The binder covers a patch of the target, a beta-hydroxyacyl-ACP dehydratase from Pseudoalteromonas, made up of an exposed strand edge, a largely nonpolar helix and neighbouring loops rich in aromatic residues.

Target sequence: MNFESFKFLQRIDVSDRQTKQLKSVIEIPNQSPILDEHFPGFAIVPGVLLIEMMAQSAGNLVLYKSDFSHMAILAAVSHSKFVNYVVPGDKLTCEVELLSFSRGFALCEAQIFKDNNMVASAELRMKVVDFFNEQVKSAVVSNFKAIANTLQPAL

Starting design, a 69-residue minibinder: GEKSFEFFISDNITKEEIKEIIKAFYKGEGDVKLLFDTDDKKTGSEYLFEILRAALEMSPEELKELLKN

Computed backbone of the complex, before any changes:
Amino acid sequence: MNFESFKFLQRIDVSDRQTKQLKSVIEIPNQSPILDEHFPGFAIVPGVLLIEMMAQSAGNLVLYKSDFSHMAILAAVSHSKFVNYVVPGDKLTCEVELLSFSRGFALCEAQIFKDNNMVASAELRMKVVDFFNEQVKSAVVSNFKAIANTLQPAL
Amino acid sequence: GEKSFEFFISDNITKEEIKEIIKAFYKGEGDVKLLFDTDDKKTGSEYLFEILRAALEMSPEELKELLKN
């Protein structure tokens, strides 16, 4: 089983380019043969994947804040905590807050919730970079637009 | 008061270092810090997927033994 087939972010909510916050909705598949096969009796979503979900959410916030002029890559994780297990079939929300955005870096705080109970948190340092090429830019921007729920600007 | 774990993750990461990262995340004990050696070609996410792929290459017996301690 190829875990790249997981679609982590199902929807993201962001209001405008001045916002410092983004919320994403994540659905863990009901069946995860990869977890069942490699971790029998241990069907728990690895903390590494929870970090990736937080990083993808933070990356979308940076993408939106930059008016799609730059992207972000994960450079560091700190203060990560895993409070409760996440299992196949769980529905999660991830909340990201932009703490600082300068000198080519975005510092973000991220938290993942299940049924309003925090299951994980981390501080993420995102490196703000140019898009690697036009194909990457097109893919990243198209994905954002496909899952984003943005408020219509006031006229 | 929590245990603290700090890992520098680069292309030179060893299988033993990967095992320690897997153990730290699966046991859920303490504050874990990851620093990624990134450049124009490599991202922290790419390292995370390499770590996960390495875990998937371990047999269930190897993984069970790793998490036992």

All structures and outcomes described here come from computational prediction of the interface, and none has been measured. Mutations always refer to the binder, and each round is compared with the working design, the best found up to that point.

## Round 1: D31L/A55Y

For the D31L/A55Y variant, predicted binding strength falls sharply. The binder's Asp31, on strand 2, hydrogen-bonds to target His79, while Ala55, on helix 2, only grazes target Phe39. Leucine cannot make those bonds and tyrosine adds bulk, but with no reliable complex predicted, neither can be singled out.

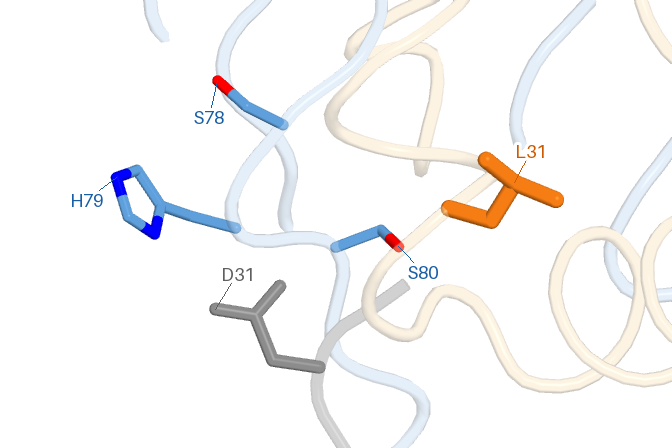
D31L overlaid on the earlier pose near target Ser78, His79 and Ser80, with the old side chain gray, the new one orange and target residues blue. Dashes in these pictures mark polar contacts in a single prediction; some don't hold up in repeat predictions, and the text doesn't count them.

## Round 2: V32N/L63A

Relative to the working design, V32N/L63A is predicted to be a much weaker binder. Val32, on strand 2, bonds through its backbone to target Ser80, and Leu63, on helix 3, rests against target Phe39. Both lose nonpolar surface, and the variant cannot be placed with confidence.

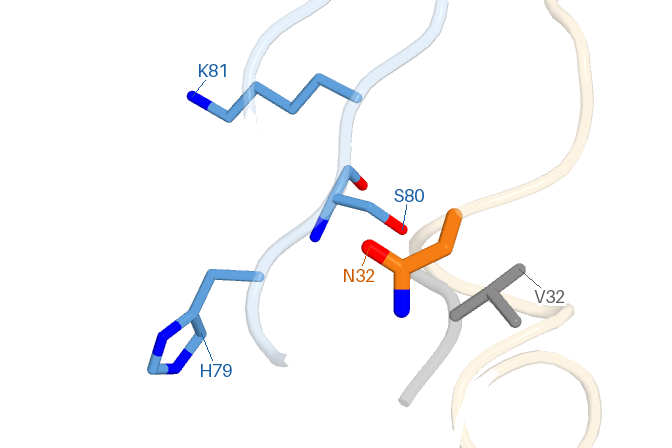
V32N beside target His79, Ser80 and Lys81.

## Round 3: D31A/K33R

Consider D31A/K33R, which leaves predicted binding about the same. Alanine gives up the hydrogen bonds to target His79, while arginine lies against target Ser78 as lysine did. The Asp31 bonds therefore seem dispensable, at least alongside Arg33. Neither mutation is kept.

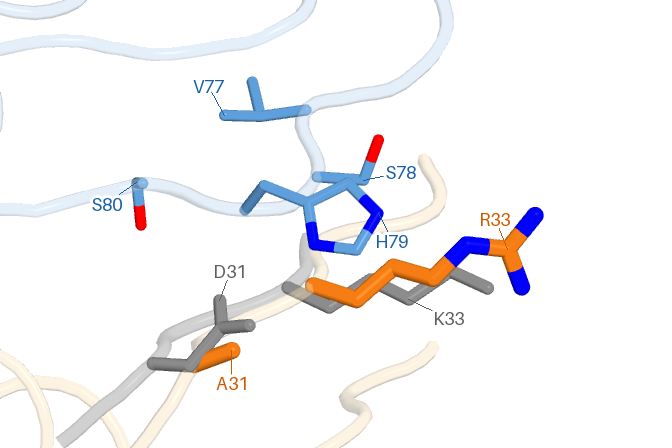
D31A/K33R with target Val77, Ser78, His79 and Ser80.

## Round 4: F25P/L63V

With F25P/L63V, predicted binding strength drops steeply. Phe25, on helix 1, covers target Gly47, Val48, Ile51 and Phe82. Proline may distort that helix, and valine shortens the side chain facing target Phe39. No credible pose emerges to distinguish these effects.

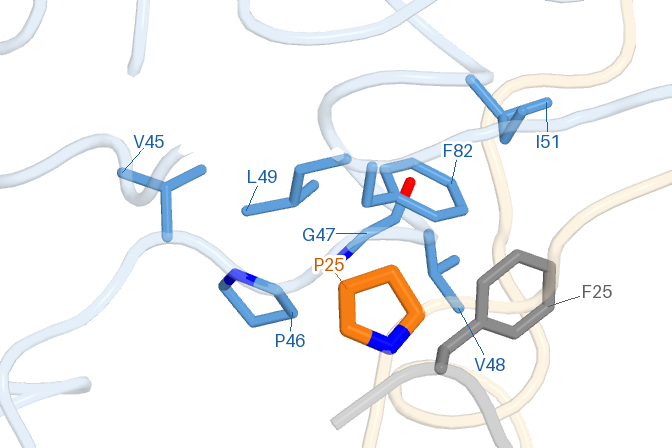
F25P overlaid on the earlier pose near target Gly47, Val48, Ile51 and Phe82.

## Round 5: V32S

V32S is predicted to bind about as well as the working design. Serine retains backbone bonding to target Ser80 and adds a backbone bond to His79. Main-chain contact probably explains why a small polar residue serves here. Valine stays.

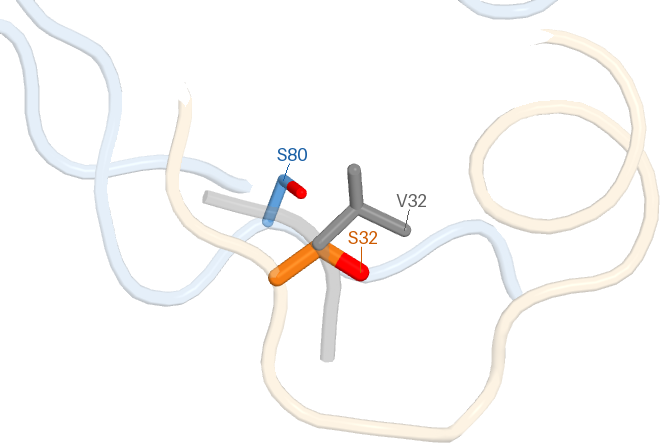
V32S beside target Ser80.

## Round 6: F49W

Next comes F49W, which makes little difference to predicted binding. On helix 2, Phe49 meets target Phe3 and Glu52, whereas tryptophan meets Asn2, Phe8, Ile34 and Leu49. The larger ring apparently trades one set of contacts for a comparable one, and is not adopted.

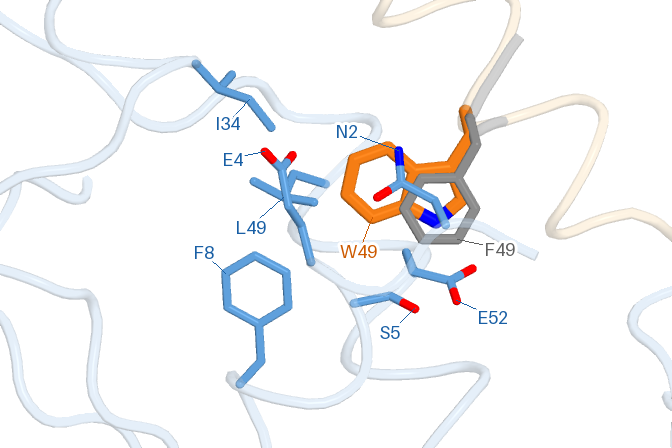
F49W among target Asn2, Phe8, Ile34, Leu49 and Glu52.

## Round 7: L52H

For L52H, predicted binding strength grows substantially. Leu52, on helix 2, sits against target Phe3, Pro46 and Leu49. Histidine keeps the latter two, adds Val48 and hydrogen-bonds to the backbone of target Ile34. Its ring plausibly suits a greasy site that also holds a polar main-chain group. L52H enters the working design.

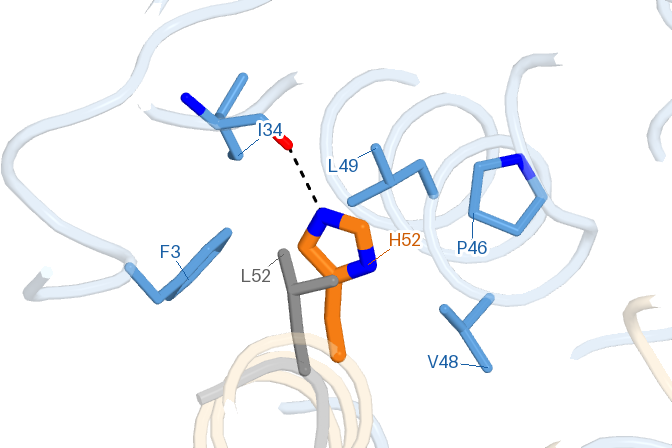
L52H with target Phe3, Ile34, Pro46, Val48 and Leu49.

## Round 8: F25L/T38L

F25L/T38L is predicted to be a stronger binder than the working design. Leu25 covers the same target residues as phenylalanine, while the binder's nearby Tyr26 and Lys27 gain contact with target Tyr85. In the loop after strand 2, Thr38 touches target Ile73, whereas leucine reaches Ala75 and Lys127. Either mutation could improve the nonpolar fit, and both are carried forward.

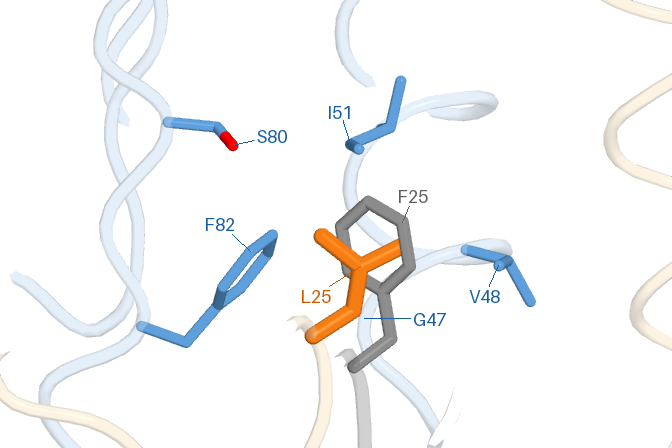
F25L against target Gly47, Val48, Ile51 and Phe82.

## Round 9: D31Q/T43K

Turning to D31Q/T43K, predicted binding suffers badly. Glutamine still bonds to target His79 but loses the bond to its backbone. At loop position 43, lysine keeps threonine's contact with target Ile73 and adds Phe132. The binder also loses touch with target Tyr85, but these modest shifts do not readily explain so large a decline.

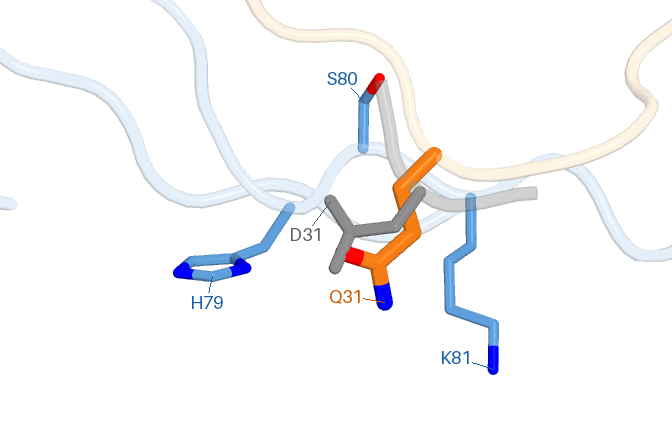
D31Q beside target His79, Ser80 and Lys81.

## Round 10: L63F

With L63F, predicted binding strength increases. By now Leu63 only skims target Asp36 and Phe42, whereas phenylalanine lies against His38 and Phe39. A broad, flat ring probably matches this aromatic loop better. The backbones of the binder's Leu25 and Ala55 also gain bonds to target Gly47 and His38, respectively. L63F joins the working design.

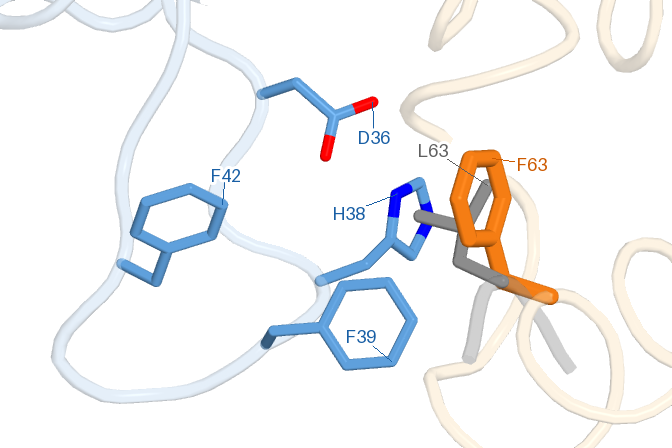
L63F near target Asp36, His38, Phe39 and Phe42.

## Round 11: H52L

Compared with the working design, H52L is predicted to bind far more weakly, so histidine stays. Leucine contacts the same target residues, Phe3, Pro46, Val48 and Leu49, but cannot hydrogen-bond to the Ile34 backbone. This supports the inference that the bond underlies histidine's advantage.

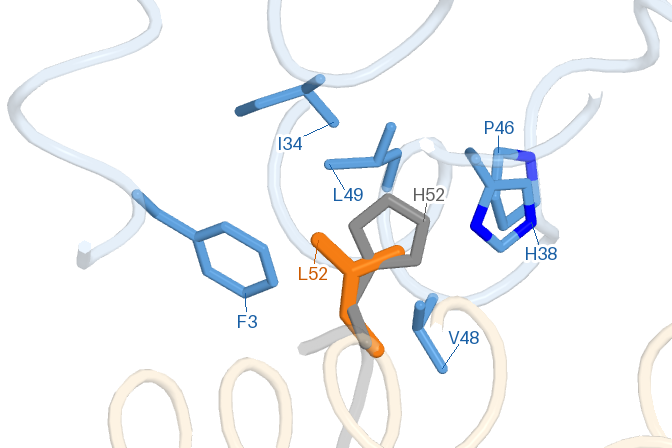
H52L with target Phe3, Ile34, Pro46, Val48 and Leu49.

## Round 12: F63I

Now take F63I, which hurts predicted binding. Isoleucine on helix 3 retains target Phe39 but loses His38, and the binder's Tyr26 also parts from Phe39. A branched aliphatic side chain seems to cover this loop less well than a ring, and Phe63 is retained.

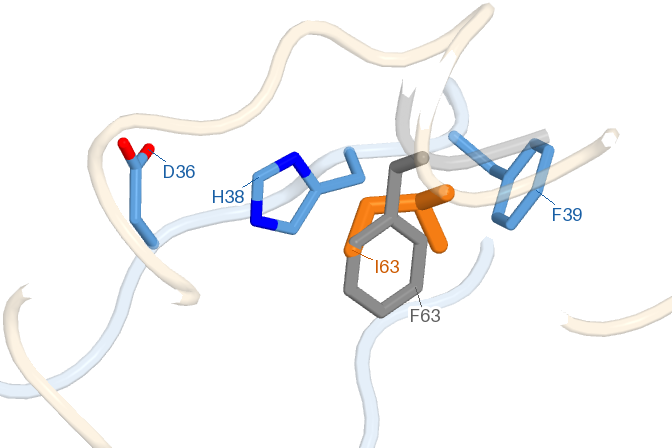
F63I near target Asp36, His38 and Phe39.

## Round 13: L56E/F63I

For L56E/F63I, predicted binding strength declines. Leu56, on helix 2, contacts target Phe3, whereas glutamate lies near the like-charged target Asp36. Ile63 here touches both His38 and Phe39. Repulsion is plausible, but F63I is unfavorable by itself, so the cost of glutamate is uncertain.

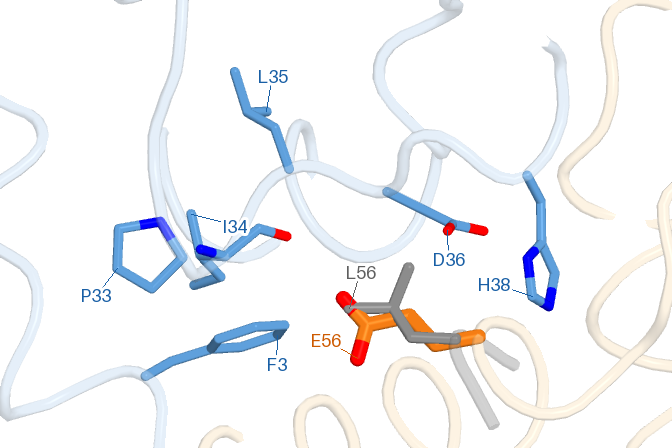
L56E among target Phe3, Ile34, Asp36 and His38.

## Round 14: L35I/F36T

L35I/F36T is predicted to be a far weaker binder than the working design. On strand 2, Leu35 scarcely reaches the target, but Phe36 covers target Leu74 and Ala75 and pairs with the Ala75 backbone. No dependable pose is found. Losing the ring is a likely cause, although the mutations are not tested separately.

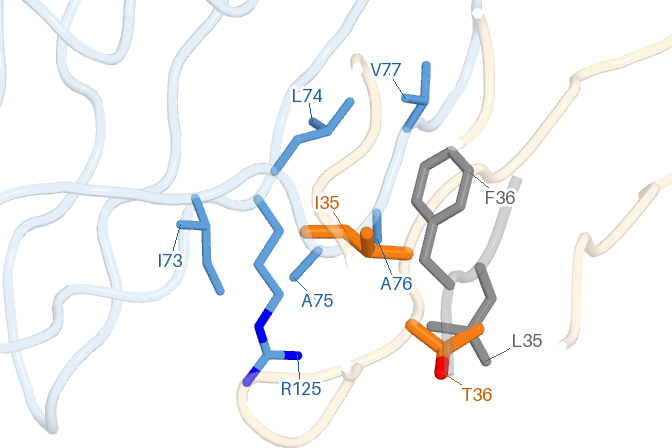
L35I/F36T overlaid on the earlier pose along target Leu74, Ala75, Ala76 and Val77.

## Round 15: L48V

Consider L48V, which greatly impairs predicted binding. Leu48, on helix 2, nestles against Val48, Ile51 and Glu52 of the target helix, and the variant yields no reliable complex. Valine is shorter and less comfortable in a helix, so it may both leave a gap and unsettle the binder.

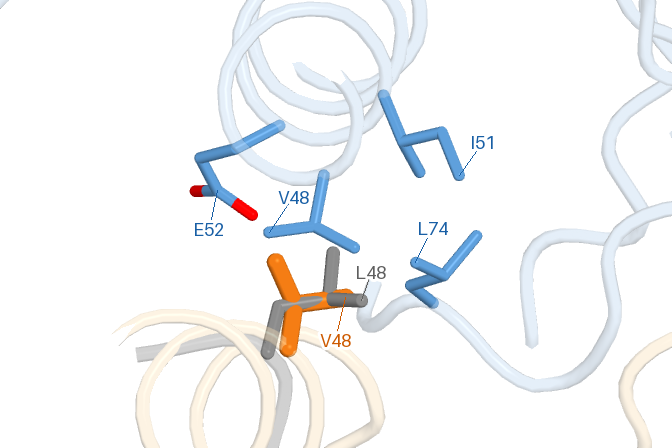
L48V with target Val48, Ile51, Glu52 and Leu74.

## Round 16: H52L/L56E

With H52L/L56E, predicted binding strength falls markedly. Leu52 again lacks the hydrogen bond to target Ile34, and Glu56 leaves target Phe3 to sit near another acidic target residue, Glu37. Since H52L alone causes a large loss, any added charge penalty remains unproven.

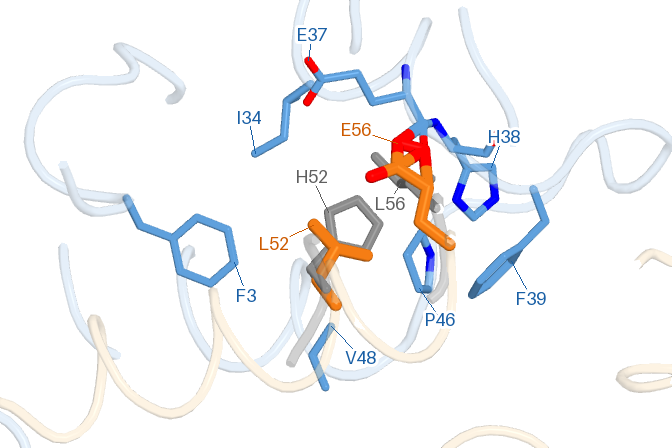
H52L/L56E near target Ile34, Glu37, His38, Pro46 and Val48.

## Round 17: G44W/S45M

Against the working design, G44W/S45M is predicted to bind much less well. At the start of helix 2, Gly44 forms a backbone bond with target Leu74, and Ser45 hydrogen-bonds to target Glu52. Tryptophan may block this close approach and methionine lacks the hydroxyl, but no trustworthy pose is available to show which matters.

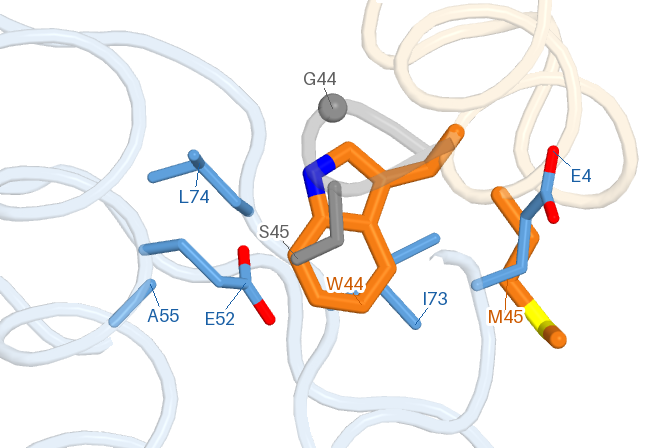
G44W/S45M overlaid on the earlier pose near target Glu52, Ala55, Ile73 and Leu74.

## Round 18: F36Y

Turning to F36Y, predicted binding deteriorates severely, and the binder cannot be placed reliably. Tyrosine adds only a hydroxyl to the strand 2 ring that covers target Leu74 and Ala75. That group may find no room or no bonding partner, either at the interface or within the binder.

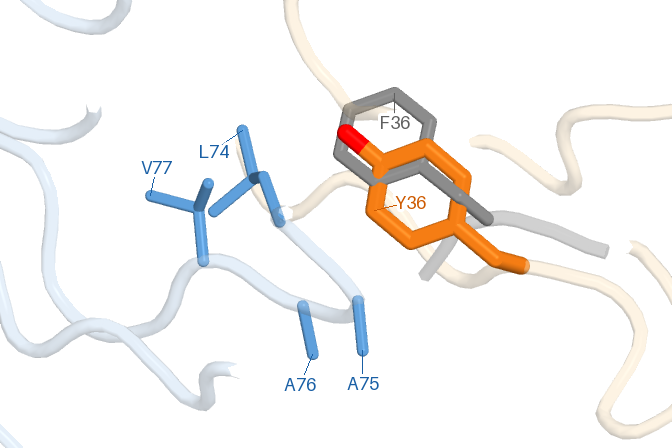
F36Y overlaid on the earlier pose along target Leu74, Ala75, Ala76 and Val77.

## Round 19: L25F

For L25F, predicted binding strength decreases, so leucine stays. Phenylalanine on helix 1 still covers target Gly47, Val48, Ile51 and Phe82, but the backbone bond to Gly47 disappears. The smaller leucine may let the helix settle closer. This suggests that F25L contributed in round 8, while leaving the role of T38L unresolved.

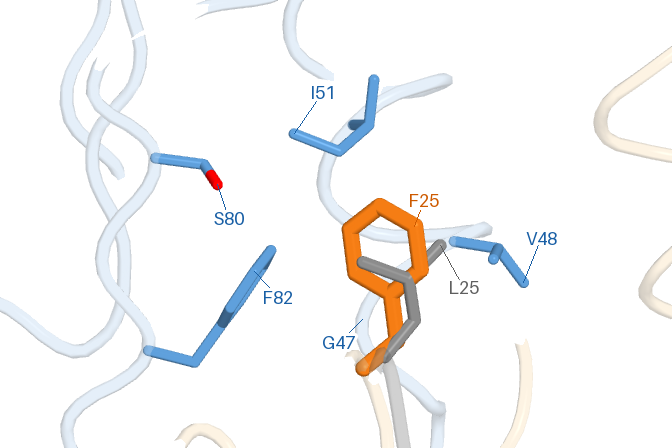
L25F against target Gly47, Val48, Ile51 and Phe82.

## The final design

The best design overall carries F25L/T38L/L52H/L63F. Its interface is modelled with confidence, and it is predicted to bind far better than the starting design.

Final sequence: GEKSFEFFISDNITKEEIKEIIKALYKGEGDVKLLFDLDDKKTGSEYLFEIHRAALEMSPEEFKELLKN

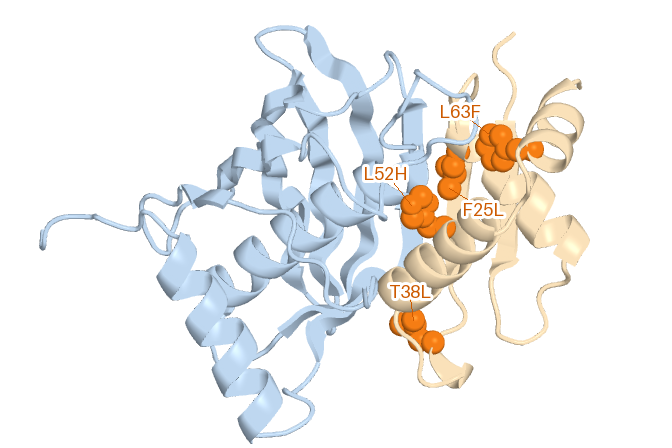
The final complex, with the target pale blue, the binder pale orange and side chains that differ from the start shown as orange spheres.

The predictions favor a binder that pairs its backbone with the target edge from Leu74 to Ser80 and fits closely against the adjacent helix. Binder positions 25 and 48 are best served by leucine, against target Val48 and Ile51. Position 36 favors phenylalanine over target Leu74 and Ala75, and position 63 favors it against target His38 and Phe39. The clearest gain is histidine at 52, which combines packing with a hydrogen bond to the target's Ile34 backbone. Positions 31, 32, 33 and 49 tolerate some change.

The predictions argue against leucine at 52, valine at 48, tyrosine at 36, isoleucine at 63 and phenylalanine at 25. On weaker evidence from paired mutations, they also favor keeping Gly44 and Ser45 and avoiding proline at 25 or a negative charge at 56, beside the target's Asp36 and Glu37.